Designing a nanobody against a Variovorax transporter

Target, a Variovorax transporter (possibly one domain of it): MNPDIQLRHDVFAQLNWDPAVNACDVDVCVENGVVTLRGEVADEAQRQAAERAARRTEGLTTLQNRLIVRDSAGLHTLTQRTA

Starting nanobody, numbered sequentially like the target: QVQLQESGGGLVQAGGSLRLSCAASGNTSSIYGDGWYRQAPGKERELVASIMSSGSTNYADSVKGRFTISRDNAKNTVYLQMNSLKPEDTAVYYCAALELSESYDDDGILTAKIYWGQGTQVTVSS

Structure prediction before any mutation:
């Protein structure tokens, strides 16, 4: 089995086990042992929770957290301008 | 489809022990891991312990050193040994199984589904 595929599955499982993490818009990519989290989360607390969950994965050595925060205040910025 | 049945809950004095069991039936071939969650009244459900198919385990900080998760693959059963129980461990405990699947549409799109048991009450009296 390709170890990158196995690591991707392992990380994804950790994200979905953790009730503090909403992983529905999170993608996990693994290339040459380097794990990258990308996609969107609701806030910085979610971004940090996703990283902590991913780091619980046995065998993870390198993690790049490239999650973008959907600003909860920024939702008002995306759909309506603030004064 | 996976069905989960918990057993082993009950009333116990503080400092005591209980062992929870979770028997799985149905098609378990896609199950990647198993876990125990708990939910006390007025609180959110929390992950207590998990065990992956690899044997890798994780625990909530509040239970480390007191709880042990294990799996008997021949019986399709997951156990939670709970020692040194405290009143704050009082909750409904839920067995969970994580199914992973990969989408055919976009090579490597992963999805997860969690199957839940009906829950078993654990009450720790002071």
């Amino acid at each position: 089995m390709n170890p990158d595929i196995q690591l991707r599955h392992d990380v994804f499982a950790q994200l979905n086990w953790d009730p503090a993490v909403n992983a529905c818009d999170v993608d996990v990519c693994v290339e040459n042992g380097v794990v990258t989290l990308r996609g969107e989360v609701a806030d910085e607390a979610q971004r940090q929770a996703a990283e902590r969950a991913a780091r619980r994965t046995e065998g993870l050595t390198t993690l790049q957290n490239r999650l973008i925060v959907r600003d909860s205040a920024g939702l008002h910025t995306l759909t309506q301008r603030t004064a | 489809q996976v069905q989960l049945q918990e057993s082993g809950g009950g009333l116990v004095q503080a400092g005591g022990s209980l062992r929870l069991s979770c028997a799985a039936s149905g098609n378990t071939s896609s199950i990647y891991g198993d876990g125990w969650y708990r939910q006390a009244p007025g609180k959110e459900r929390e992950l207590v312990a998990s065990i992956m198919s690899s044997g890798s385990t994780n625990y909530a900080d509040s239970v480390k050193g007191r709880f042990t998760i294990s799996r008997d693959n021949a019986k399709n059963t997951v156990y939670l040994q709970m020692n040194s129980l405290k009143p704050e461990d009082t909750a409904v405990y839920y067995c969970a199984a994580l199914e992973l699947s990969e989408s055919y549409d976009d090579d490597g799109i992963l999805t997860a589904k969690i199957y839940w048991g009906q829950g078993t009450q654990v009450t720790v009296s002071s």

All structures and outcomes here are computed predictions, plausible but untested by experiment.

1. Q: What does G33T+L98M, in CDR1 and CDR3, do to the starting design? A: The calculation strongly favors it, and it becomes the parent, the design that later mutations build on. Glycine hardly reached target W17, whereas T33 lies against it and makes a hydrogen bond. M98 keeps leucine's contacts with target A13 and W17 and adds N16. Nearby, binder N58 gains a hydrogen bond to target Q14, and binder M52 shifts from W17 toward Q14. A snugger fit around the tryptophan probably helps, though neither mutation is tested alone.

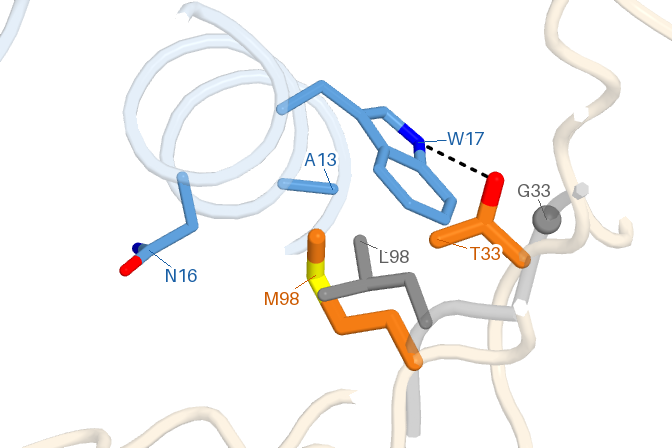
G33T+L98M beside target A13, N16 and W17, with old side chains gray, new ones orange and target residues blue. Dashes in these pictures mark polar contacts in a single prediction; only those that persist from model to model count as bonds in the text.

2. Q: How does T111I in CDR3 fare? A: It is predicted to impair binding severely. T111 only grazes target F12, and with isoleucine the nanobody has no reliable placement. So marginal a contact does not explain the result.

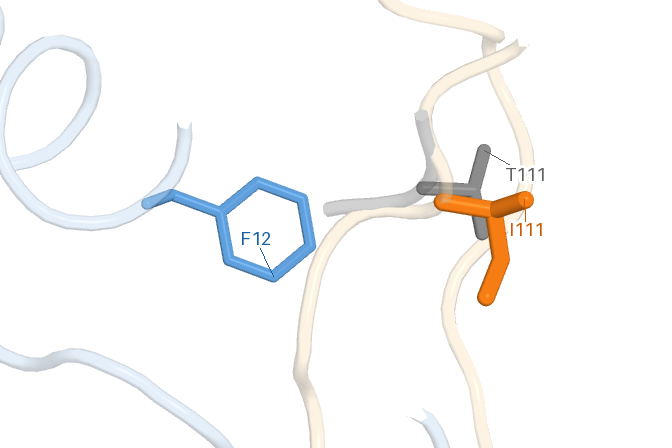
T111I on the parent's pose, near target F12.

3. Q: What about G35M+S50Y+S56F+A112M, spanning all three CDRs? A: The calculation strongly disfavors it. In the parent, G35 and S50 border target W17, S56 hydrogen-bonds to target E58, and A112 touches target N16. The variant yields no trustworthy complex. Enlarging all these small residues may crowd the interface, and phenylalanine cannot make serine's hydrogen bond.

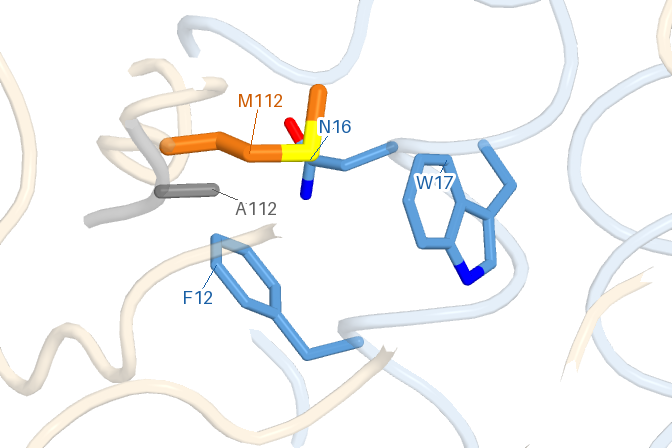
A112M on the parent's pose, with target F12, N16 and W17.

4. Q: Does D107P in CDR3 matter? A: Predicted binding is essentially unchanged, and the parent stays. D107 only brushes target R8, and proline makes no lasting contact, so the aspartate appears to contribute little.

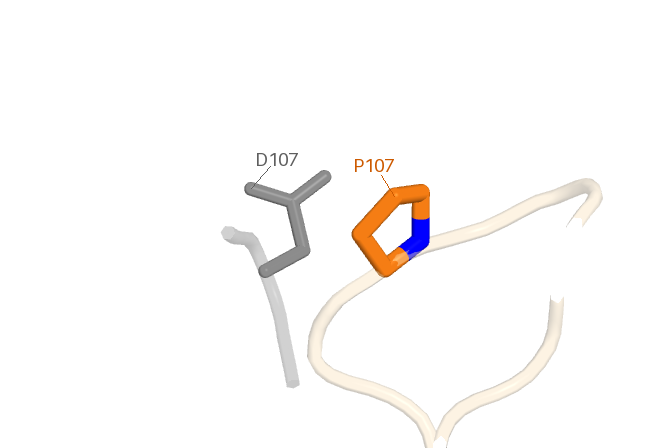
D107P, with no target residue close enough to draw.

5. Q: What happens with G35R+G108D, in CDR1 and CDR3? A: This pair is heavily disfavored by the calculation. G35 lies at the edge of target W17, and the G108 backbone hydrogen-bonds to target R8. The variant's binding mode is uncertain. Arginine may not fit beside the tryptophan, or aspartate may distort a loop that relies on glycine's flexibility.

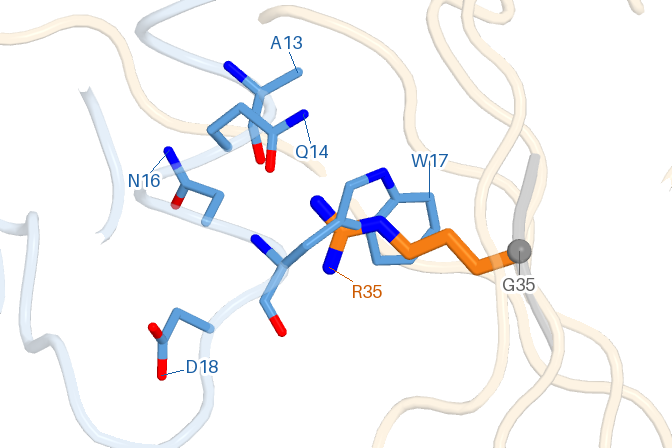
G35R on the parent's pose, among target A13, Q14, N16, W17 and D18.

6. Q: How does T33A+M52Y+Y104P+K113T, across the three CDRs, compare? A: It is predicted to impair binding. A33 still touches target W17 but lacks the hydroxyl for a hydrogen bond, which binder S50 now supplies. Y52 contacts target Q14 and W17 instead of A13 and Q14, and binder N58 loses its bond to Q14. Positions 104 and 113 make no steady contact before or after, so the rearrangement near W17 and Q14 is the likelier cause.

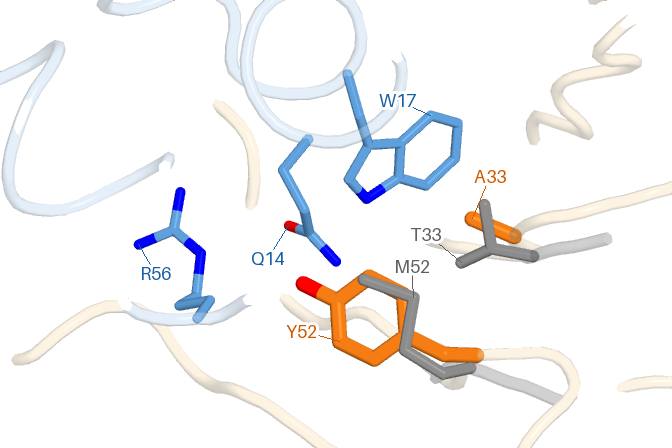
T33A+M52Y with target Q14, W17 and R56.

7. Q: What is the effect of G35L+M98F, in CDR1 and CDR3? A: Predicted binding is greatly impaired, and no dependable pose emerges. Both positions border target W17, and the parent's M98 also fits against target A13 and N16. A branched leucine or a rigid ring could overfill this space.

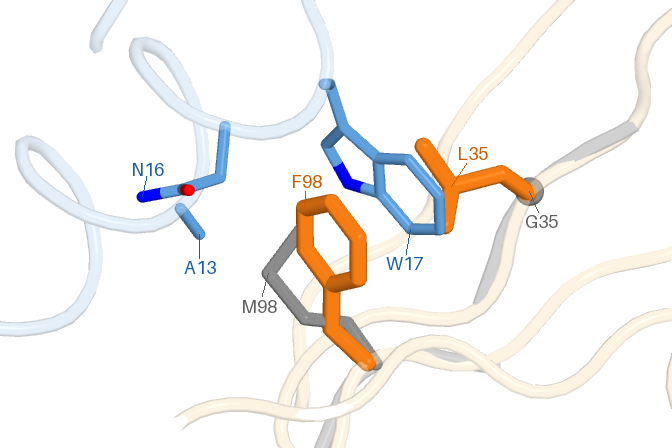
G35L+M98F on the parent's pose, beside target A13, N16 and W17.

8. Q: And L110N in CDR3? A: The calculation strongly disfavors this mutation. L110 nestles against target R8, H9 and F12, and with asparagine the complex cannot be placed reliably. The two side chains are similar in size, so the patch probably needs a hydrophobic partner.

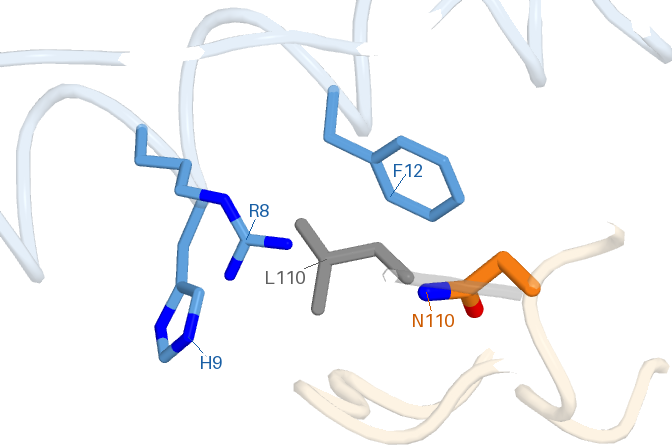
L110N with target R8, H9 and F12.

9. Q: What does E102Q in CDR3 do? A: It is predicted to impair binding substantially. E102 forms a salt bridge with target R8, while neutral glutamine hydrogen-bonds to target H9 instead. Binder N58 also loses its bond to target Q14. Since the shape hardly changes, the negative charge is probably what matters.

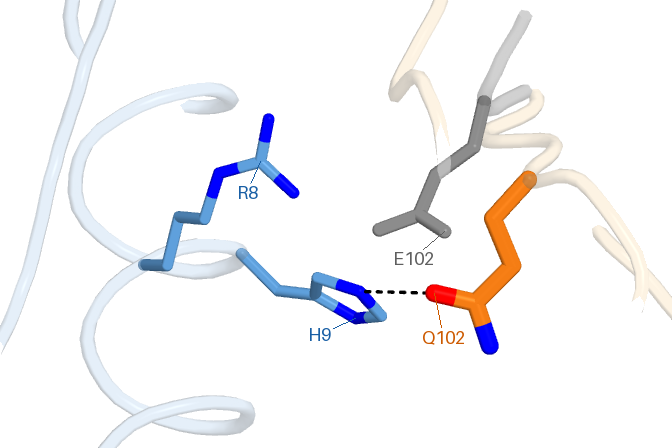
E102Q near target R8 and H9.

10. Q: How does G35Y+S56R+G108H+T111Q, in all three CDRs, turn out? A: It is strongly disfavored, with no credible computed pose. The parent's S56 bonds to target E58 and its G108 backbone to target R8, while G35 and T111 skim target W17 and F12. Arginine could in principle pair with E58, but any benefit is hidden among the other enlargements.

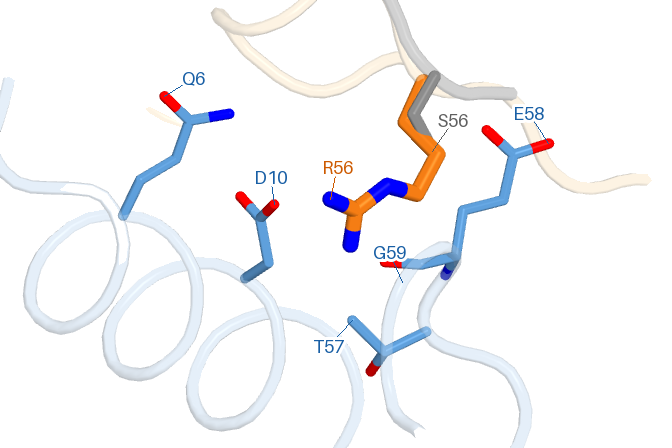
S56R on the parent's pose, with target Q6, D10 and E58.

11. Q: What comes of Y32H+S50M, in CDR1 and CDR2? A: The calculation disfavors it. H32 retains the contact with target H9 and the hydrogen bond to D10, but loses tyrosine's bond to the target Q6 backbone. M50 touches target Q14 as well as W17, yet binder T33 loses its hydrogen bond to W17 and binder I114 its contact there. The histidine may be too short, or the methionine may displace its neighbors.

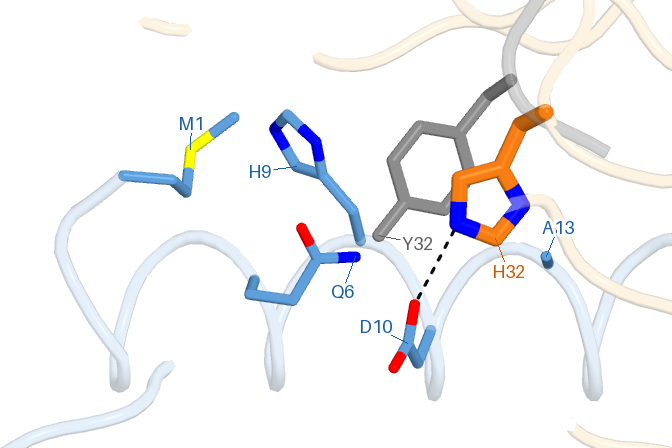
Y32H with target Q6, H9, D10 and A13.

12. Q: What does M98W in CDR3 bring? A: Predicted binding suffers badly. Methionine fits against target A13, N16 and W17, whereas tryptophan leaves the pose unresolved. This single mutation, consistent with the design containing M98F, suggests that the site suits a flexible aliphatic chain better than a bulky ring.

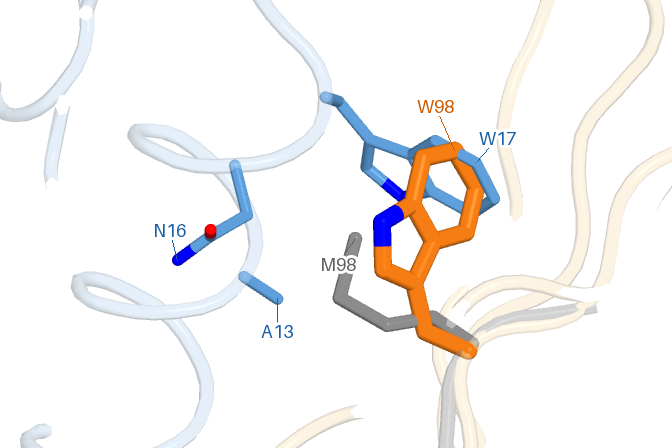
M98W on the parent's pose, beside target A13, N16 and W17.

13. Q: How does I109R in CDR3 fare? A: It is predicted to improve binding and becomes the parent. Isoleucine only grazed target R8. Arginine reaches farther, hydrogen-bonding to the target D25 backbone and resting against D27 on a strand. Its length and positive charge plausibly suit this acidic patch.

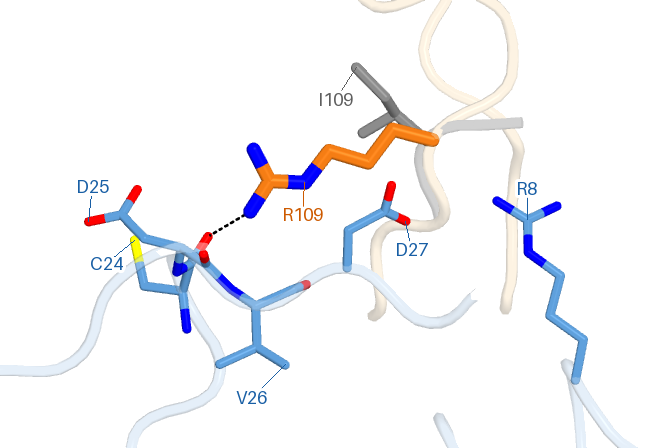
I109R with target R8, D25 and D27.

14. Q: What about S50T+L100I+D105Y+T111I, in CDR2 and CDR3? A: The calculation favors this design, making it the new parent. T50 stays against target W17. I100 keeps leucine's contacts with target H9 and F12 and adds A13, while binder A112 now meets F12. Position 105 has no stable contact either way, and 111 still only skims F12. Closer packing on the helix may explain the gain, but no mutation can be credited alone. T111I, strongly disfavored by itself earlier, is tolerated in this context.

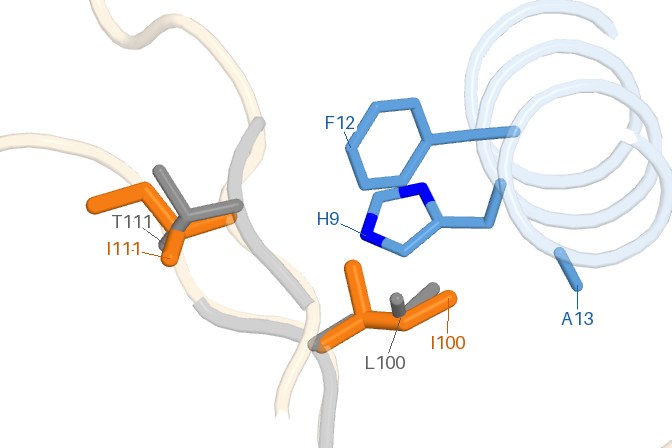
L100I+T111I beside target H9, F12 and A13.

15. Q: How does T33S+T50S+M52Y+S56I, in CDR1 and CDR2, compare? A: It is predicted to impair binding, so the parent stays. The serines preserve the interactions with target W17, although each has one methyl group fewer. Y52 adds contact with W17 and a hydrogen bond to target Q14, and binder S54 gains one to target D10. However, I56 cannot hydrogen-bond to target E58, and binder N58 loses its bond to the target R56 backbone. These losses may outweigh the added contacts.

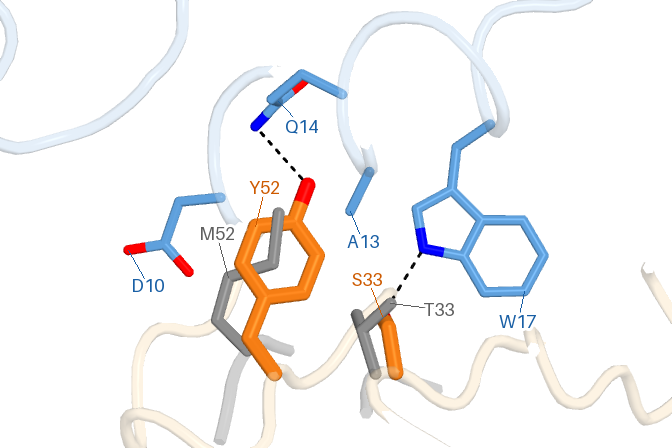
T33S+M52Y with target D10, A13, Q14 and W17.

16. Q: Does I114L in CDR3 make a difference? A: The calculation shows no real preference, and the parent is kept. Both side chains lie against target W17, which apparently accepts either branching pattern.

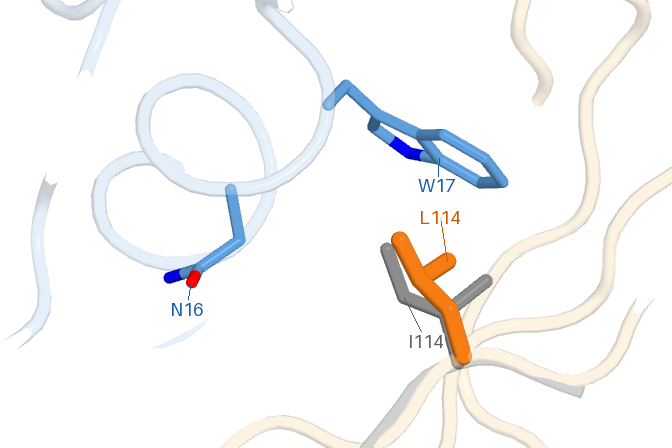
I114L beside target N16 and W17.

The best design is number 14, which carries G33T+S50T+L98M+L100I+D105Y+I109R+T111I. It has a confidently modelled interface and is strongly favored over the start.

Final sequence: QVQLQESGGGLVQAGGSLRLSCAASGNTSSIYTDGWYRQAPGKERELVATIMSSGSTNYADSVKGRFTISRDNAKNTVYLQMNSLKPEDTAVYYCAAMEISESYYDDGRLIAKIYWGQGTQVTVSS

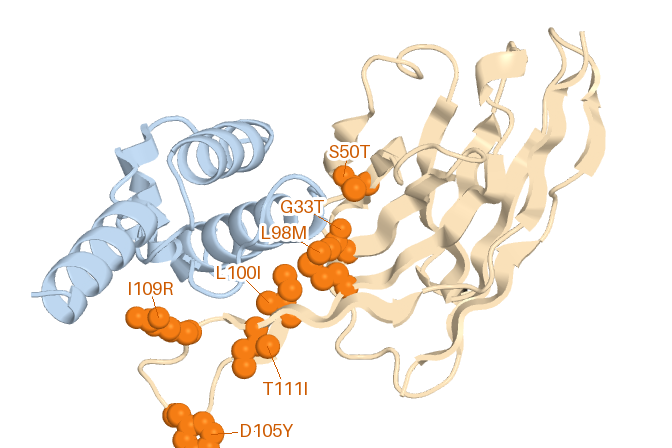
The final complex, with the target pale blue, the nanobody pale orange and side chains that differ from the start as orange spheres.

The predictions favor a close enclosure of target W17. Binder T33 hydrogen-bonds to it, framework Y37 bonds to its backbone, and L47, T50, A96, M98 and I114 surround it. Position 98 does well with flexible methionine, and 114 accepts isoleucine or leucine. Along the same target helix, H9 and F12 suit aliphatic side chains at binder positions 100 and 110, with a small A112 alongside.

Around this core, the favored designs keep hydrogen bonds from binder Y32 to target D10, S56 to E58, N58 to Q14 and the G108 backbone to R8. The calculation also prefers arginine at 109, near target D27, and glutamate at 102, although the latter's salt bridge to R8 is not evident in the final model.

The predictions argue against an aromatic ring at 98, a polar residue at 110 and loss of the charge at 102. Every design that replaces G35, S56 or G108, or puts tyrosine at 52, is also disfavored, but those mutations always come with others, so their individual costs remain uncertain.